A site that mixes acidic loops with helices rich in arginine and lysine poses an awkward chemical problem. A binder must accommodate both signs of charge, repay the cost of stripping water from them, and cover the nonpolar surface in between. The target here, glycosyltransferase family protein 64 C3 from Arabidopsis thaliana, presents such a site to a nanobody. All structures and binding effects described below are computed predictions rather than measurements.

Target sequence: DPDPCDATNQREFQKLRSDQITVLINGYSEYRIPLLQTIVASYSSSSIVSSILVLWGNPSTPDQLLDQLYQNLTQYSPGSASISLIQQSSSSLNARFLPRSSVDTRAVLICDDDVEIDQRSLEFAFSVWKSNPDRLVGTFVRSHGFDLQGKEWIYTVHPDKYSIVLTKFMMMKQDYLFEYSCKGGVEMEEMRMIVDQMRNCEDILMNFVAADRLRAGPIMVGAERVRDWGDARNEEVEERVRDVGLSSRRVEHRKRRGNCIREFHRVMGKMPLMYSYGKVVNSVGEQGLCRKAGKLVFCDRD

Starting nanobody: EVQLVESGGGLVQPGGSLRLSCAASGFTFSDYSMSWVRQAPGKGLEWVATISGSGGYTVYVDSVKGRFTISRDNAKKSLYLQMNSLRAEDTAVYYCARELFEGGDQQGWFDHRGQGTLVTVSS

Computed backbone of the complex, before any changes:
Amino acid sequence: DPDPCDATNQREFQKLRSDQITVLINGYSEYRIPLLQTIVASYSSSSIVSSILVLWGNPSTPDQLLDQLYQNLTQYSPGSASISLIQQSSSSLNARFLPRSSVDTRAVLICDDDVEIDQRSLEFAFSVWKSNPDRLVGTFVRSHGFDLQGKEWIYTVHPDKYSIVLTKFMMMKQDYLFEYSCKGGVEMEEMRMIVDQMRNCEDILMNFVAADRLRAGPIMVGAERVRDWGDARNEEVEERVRDVGLSSRRVEHRKRRGNCIREFHRVMGKMPLMYSYGKVVNSVGEQGLCRKAGKLVFCDRD
Amino acid sequence: EVQLVESGGGLVQPGGSLRLSCAASGFTFSDYSMSWVRQAPGKGLEWVATISGSGGYTVYVDSVKGRFTISRDNAKKSLYLQMNSLRAEDTAVYYCARELFEGGDQQGWFDHRGQGTLVTVSS
Repeated sequence: DPDPCDATNQREFQKLRSDQITVLINGYSEYRIPLLQTIVASYSSSSIVSSILVLWGNPSTPDQLLDQLYQNLTQYSPGSASISLIQQSSSSLNARFLPRSSVDTRAVLICDDDVEIDQRSLEFAFSVWKSNPDRLVGTFVRSHGFDLQGKEWIYTVHPDKYSIVLTKFMMMKQDYLFEYSCKGGVEMEEMRMIVDQMRNCEDILMNFVAADRLRAGPIMVGAERVRDWGDARNEEVEERVRDVGLSSRRVEHRKRRGNCIREFHRVMGKMPLMYSYGKVVNSVGEQGLCRKAGKLVFCDRD
Repeated sequence: EVQLVESGGGLVQPGGSLRLSCAASGFTFSDYSMSWVRQAPGKGLEWVATISGSGGYTVYVDSVKGRFTISRDNAKKSLYLQMNSLRAEDTAVYYCARELFEGGDQQGWFDHRGQGTLVTVSS
């Protein structure tokens, strides 16, 4: 396992493939393996996907189960994308952003093992990213905010703006793997340690990295179909959530992520997150629909 | 095999105090955030407090903030909950839990395995 931060692993942007992406999917829960296999099969069928790296972060998973998982991933994935299963040496969430010499594409897609979007929307997101290669592009967004009563930064949702793209679907320039994992000196080291302490918030930290470098917010893209299985809405997840209520879990989660924002702000001495105000959609003809004489027509055709 | 054993519950009057303990074995205790969750009679489980593996981050549900203190001793592989100014609504079976969070905004769960310890706050 070579040093992921070795400078020879960072290839020039122009030498990387521009026509395809590499998908990096975290896996941890053995319970979600069937869903992970479904998501990998779906993305592998897209012609824009060069490779899929499944990053397995659970150190307790038996080797036999991992061998079976790898065979299933390759057997049941019909596309031409190469598929790798990488057992990570630790459970650190920072490891999902390690640079890897096998990544030969300009763009990487960071995603979770419980969220899927359709292939047309995947390809649309890539088109948007190609026009904005320095921005984070994703389908799931949240916001930072300032709570005037508590006089502190918080993790929240605003109806009309956003500043954080989630790793449920986050497309970015591969260079950000190096920025996150290998650069930024003692400040980044401390912030990565905060992620480890919190066992959360690696996605928020990546948003800090991107925003600080670009002085610009992320881009939200719309998706035609979204499947998000990462909550208690199926029977098996419902039993676990029945043990702790959904609202109670959301309170702890929101507080934890707010603490991350406050800690990253403290370490950097500034708030680099910036708001974005729009969603890019793959439907020029549907924008500006108006009701005229009882029919839906394009507003701009009059 | 992962084991979590709670103790320290009992009957206490409103305004009183109790200290709950949880003995952990079968995993690297210091690598995991730990939580207390509780279940009031006839209700679902409610999250109470969380402490990070190092002990450097703690967070509480609003209803207990200022009254309860979560702590841990990694050398003894033990988790604690000091409960002060107890109220009738704190009556519940209390469980310690290992957190199995998977990063980002992804769903995880509290892995509780013990029998719990009953806290009854009553005149």

Residues are numbered sequentially along each chain, without an antibody numbering scheme. Each step modifies the best design so far and is compared with it.

## Step 1: Q106N

In the binder's CDR3, Q106 lies against target D112 and D114 and hydrogen-bonds to D113. Its replacement by asparagine leaves the modelled interaction about the same. The shorter amide only grazes D112 and D114 and loses the hydrogen bond, which suggests that the bond contributes little. The starting design is retained.

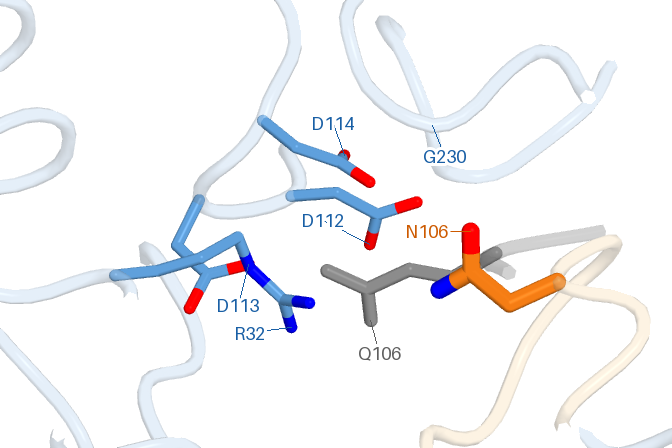
Q106N near target R32 and D112 to D114, with the old side chain gray, the new one orange and target residues blue. These views use one predicted model apiece and draw its polar contacts as dashes; only those that persist from model to model count as bonds in the text.

## Step 2: G53S

Serine replaces G53, a CDR2 residue with no consistent target contact. The variant performs on a par with the start in silico. S53 merely brushes target D196 and Q197, probably too lightly to matter, and is not kept.

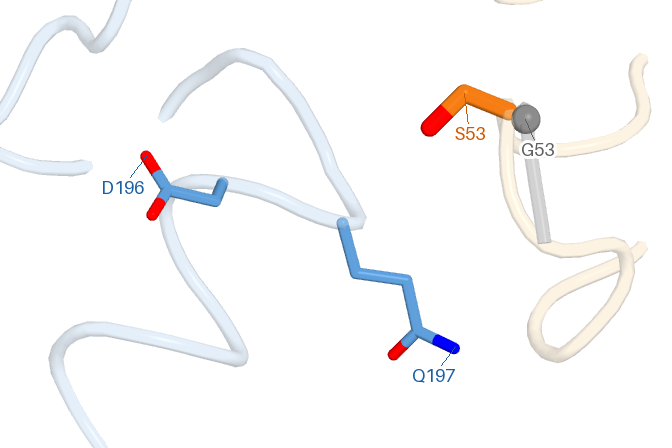
G53S beside target D196 and Q197.

## Step 3: Q106H

Histidine takes the place of binder Q106 against the target's three consecutive aspartates. Predicted binding is essentially unchanged. H106 rests against target D112 and R233 and hydrogen-bonds to D114 and, through its backbone, H253. A largely neutral ring may simply exchange one set of polar contacts for another. Glutamine stays.

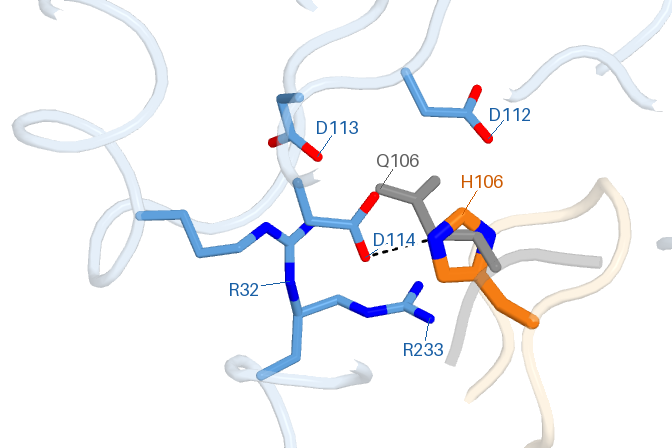
Q106H with target D112 to D114 and R233.

## Step 4: Q106R

The same glutamine, with its hydrogen bond to target D113, is replaced by arginine. The modelled interaction gets stronger, making this the best design so far. R106 contacts target D112, forms salt bridges with D113 and D114, and makes a backbone hydrogen bond to H253. Since neither asparagine nor histidine helps, a full positive charge reaching the acidic loop is the likely advantage, despite the nearby like charge of target R32.

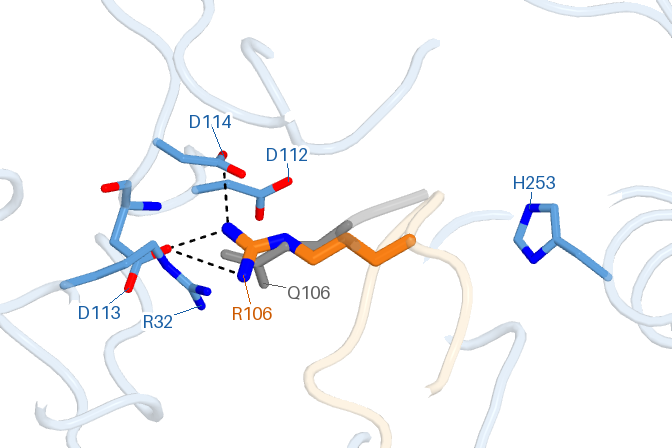
Q106R among target R32, D112 to D114 and H253.

## Step 5: S33M

With R106 in place, S33 in CDR1 hydrogen-bonds to target R256. Methionine at this position outperforms serine in silico by a large margin and is carried forward. M33 nestles against target M198, R199 and R256. Its flexible, nonpolar chain probably gains more from covering the target methionine and the arginines' hydrocarbon stems than serine gains from its hydrogen bond.

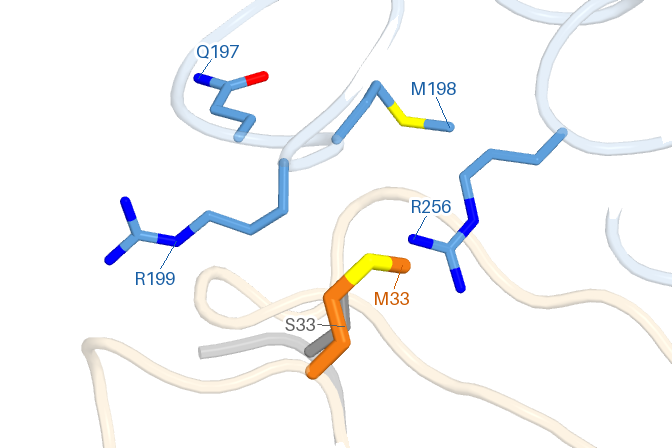
S33M with target Q197, M198, R199 and R256.

## Step 6: T50Y and V59L

Two CDR2 residues change together: T50, which lightly contacts target E252 and R256, and V59, which leans on target K255. The pair makes no appreciable difference in silico and is set aside. Y50 meets R256, and L59 meets E252 and K255. Binder M33, however, loses contact with target R199 and R256, so gains and losses may cancel.

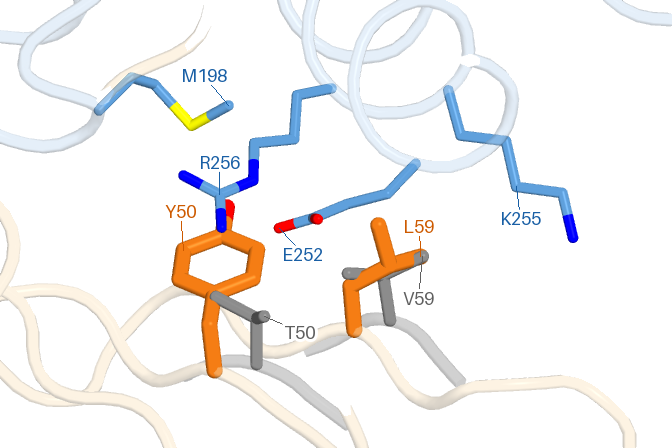
T50Y and V59L near target M198, E252, K255 and R256.

## Step 7: V59L and G103N

Leucine again replaces V59 beside target K255, while asparagine replaces CDR3 residue G103, which skims target L93, R199, N200 and E202. This variant probably underperforms in silico and is not adopted. The binder shifts, bringing L59 against target M198, R256 and N259. N103 contacts target Y28 and L93 and hydrogen-bonds to N26, while binder E99 loses its salt bridge to target R249. The rearrangement may be costly, but neither replacement can be singled out.

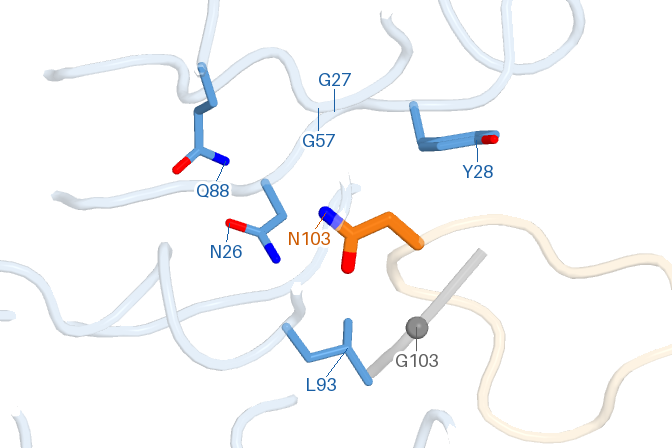
G103N near target N26, Y28 and L93, with the old binder superimposed on the new pose.

## Step 8: Y57L

Y57 in CDR2 lies across target M198, R256 and N259. With leucine in its place, the modelled interaction gets much weaker, so tyrosine stays. L57 retains only M198, and binder V59 and D62 both lose their hold on target K255. Hydrophobicity alone seems unable to substitute for the broad phenolic ring.

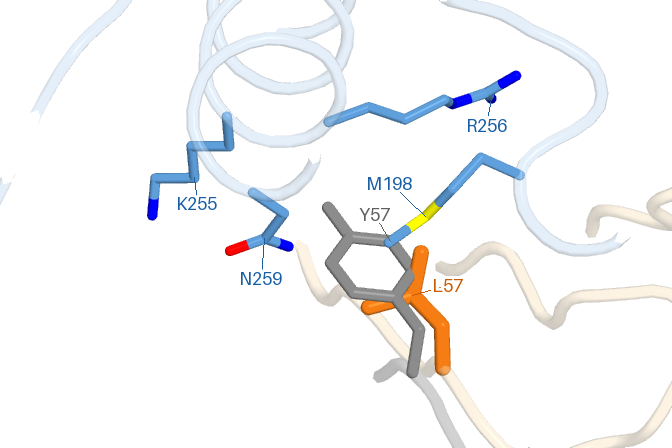
Y57L with target M198, K255, R256 and N259.

## Step 9: T50D

Aspartate replaces binder T50, at the fringe of target E252 and R256. The modelled interaction probably gets weaker, and threonine is retained. D50 forms salt bridges with target R249 and R256 but also presses against E252. Holding a short carboxylate beside another acid may cost more than those bridges return.

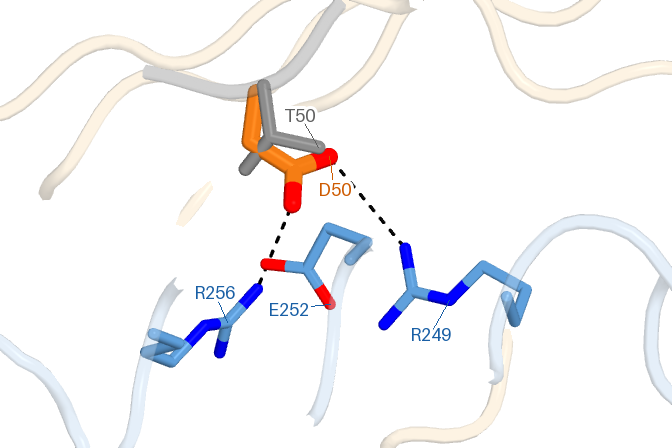
T50D with target R249, E252 and R256.

## Step 10: S54Q and F110D

This step alters S54 in CDR2, which grazes target Q197, and F110 in CDR3, which rests on target V244 and R249. The result is level with the best design so far in silico, and neither replacement is kept. Q54 finds no lasting partner, while D110 forms a salt bridge with R249 that may offset the lost aromatic contact.

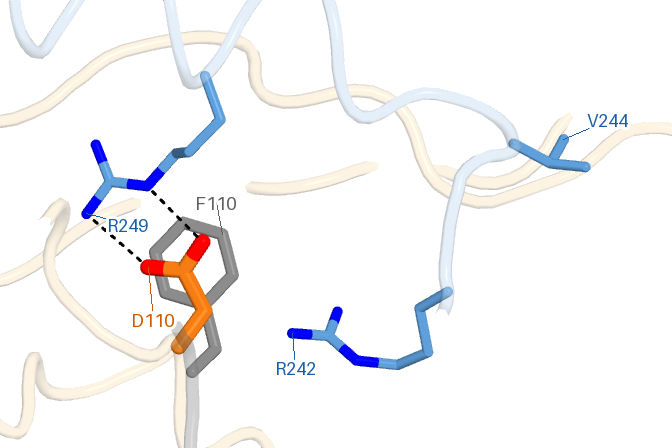
F110D near target R242, V244 and R249.

## Step 11: V59F and Q107E

Binder V59, against target K255, becomes phenylalanine, and CDR3 residue Q107, against target R249, R250 and H253, becomes glutamate. Together they outperform the best design so far in silico, and both are carried forward. F59 spans target M198, E252 and R256, while E107 stays against H253 and forms a salt bridge with R250. Binder T50 also gains a hydrogen bond to R256. Broader packing and charge pairing are both plausible causes, and their contributions cannot be separated.

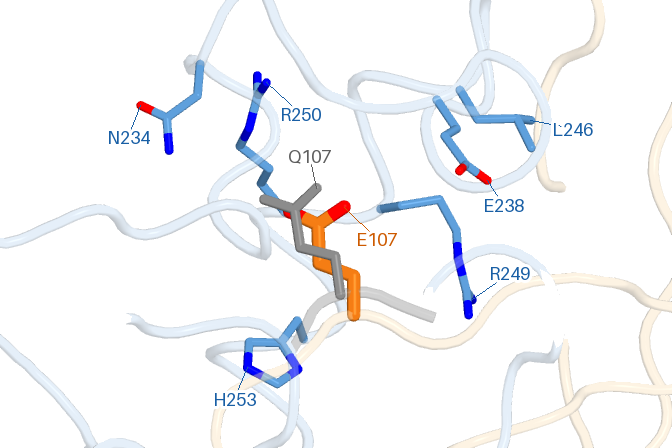
Q107E with target R249, R250 and H253.

## Step 12: G104Y

The backbone of G104 in CDR3 hydrogen-bonds to target E202 and R257. A tyrosine here underperforms in silico, so glycine remains. Y104 lies against target N26, L93 and R96, but the binder shifts and those backbone bonds disappear. The loop apparently needs a very small residue to sit close enough to make them.

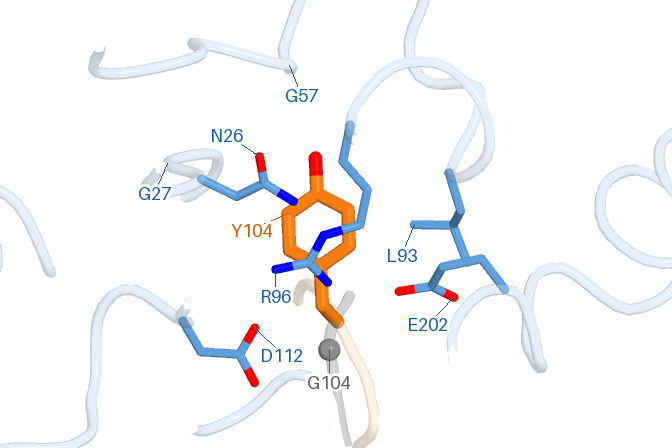
G104Y near target N26, L93, R96 and E202, with the old binder superimposed on the new pose.

## Step 13: Y57R

Binder Y57 now contacts target Q197 and M198 and hydrogen-bonds to E263. Replacing it with arginine makes the modelled interaction far weaker, and the variant is dropped. R57 still touches M198, hydrogen-bonds to Q197 and forms a salt bridge with E263, so its contacts do not readily explain so large a loss. Repulsion from target R266 may contribute, although the leucine result points to the missing ring as a shared cause.

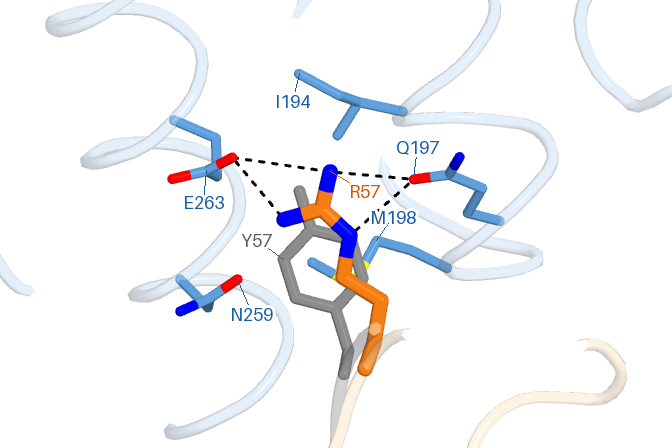
Y57R with target Q197, M198, N259 and E263.

## Step 14: T50E

Glutamate replaces binder T50, now hydrogen-bonded to target R256. Predicted binding holds steady, and threonine is kept. E50 forms a salt bridge with R256, while binder D62 loses its own with target K255. Unlike aspartate, the longer acid may keep its charge clear of target E252, though the two are tested in different backgrounds.

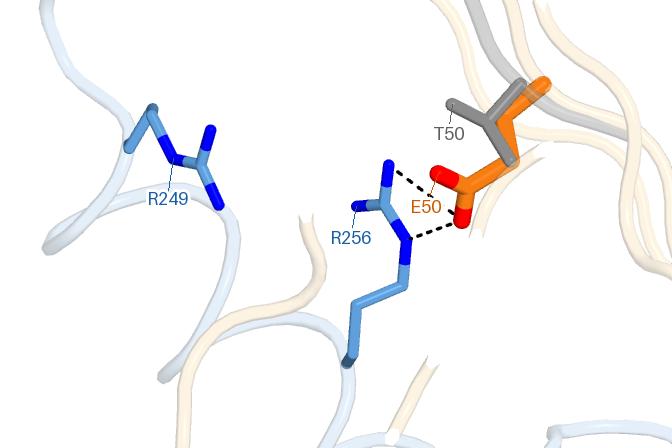
T50E beside target R249 and R256.

## The resulting design and the target's preferences

The best design overall comes from step 11. It carries S33M, V59F, Q106R and Q107E and far outperforms the start in silico, with a confidently predicted interface.

Final nanobody: EVQLVESGGGLVQPGGSLRLSCAASGFTFSDYMMSWVRQAPGKGLEWVATISGSGGYTFYVDSVKGRFTISRDNAKKSLYLQMNSLRAEDTAVYYCARELFEGGDREGWFDHRGQGTLVTVSS

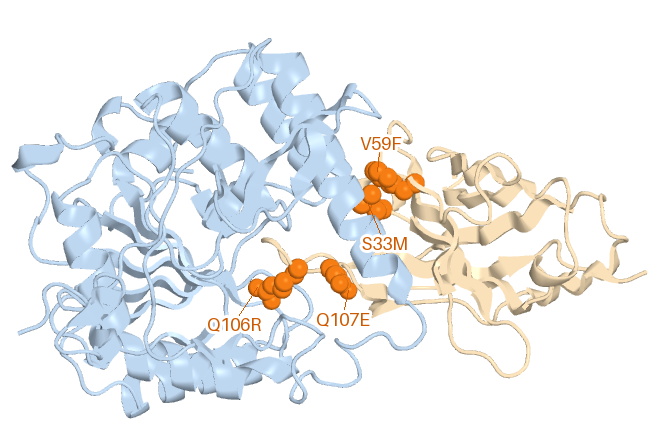
The final complex, with the target pale blue, the binder pale orange and side chains that differ from the start as orange spheres.

The predictions favor a CDR3 whose charges match the target locally. Arginine at binder position 106 serves the acidic D112 to D114 loop, while the unvaried E99, E102 and D105 pair with target arginines. Around target M198, they favor substantial nonpolar surface, supplied by methionine at binder position 33 and tyrosine at 57. Phenylalanine at 59, which joins that patch, and glutamate at 107, which faces target R250, are supported as a pair.

The models disfavor leucine or arginine at binder position 57, a bulky ring in place of G104, and probably aspartate at 50. An added salt bridge does not by itself improve predicted binding: charge appears to help when its neighbours are mostly complementary and the surrounding packing survives.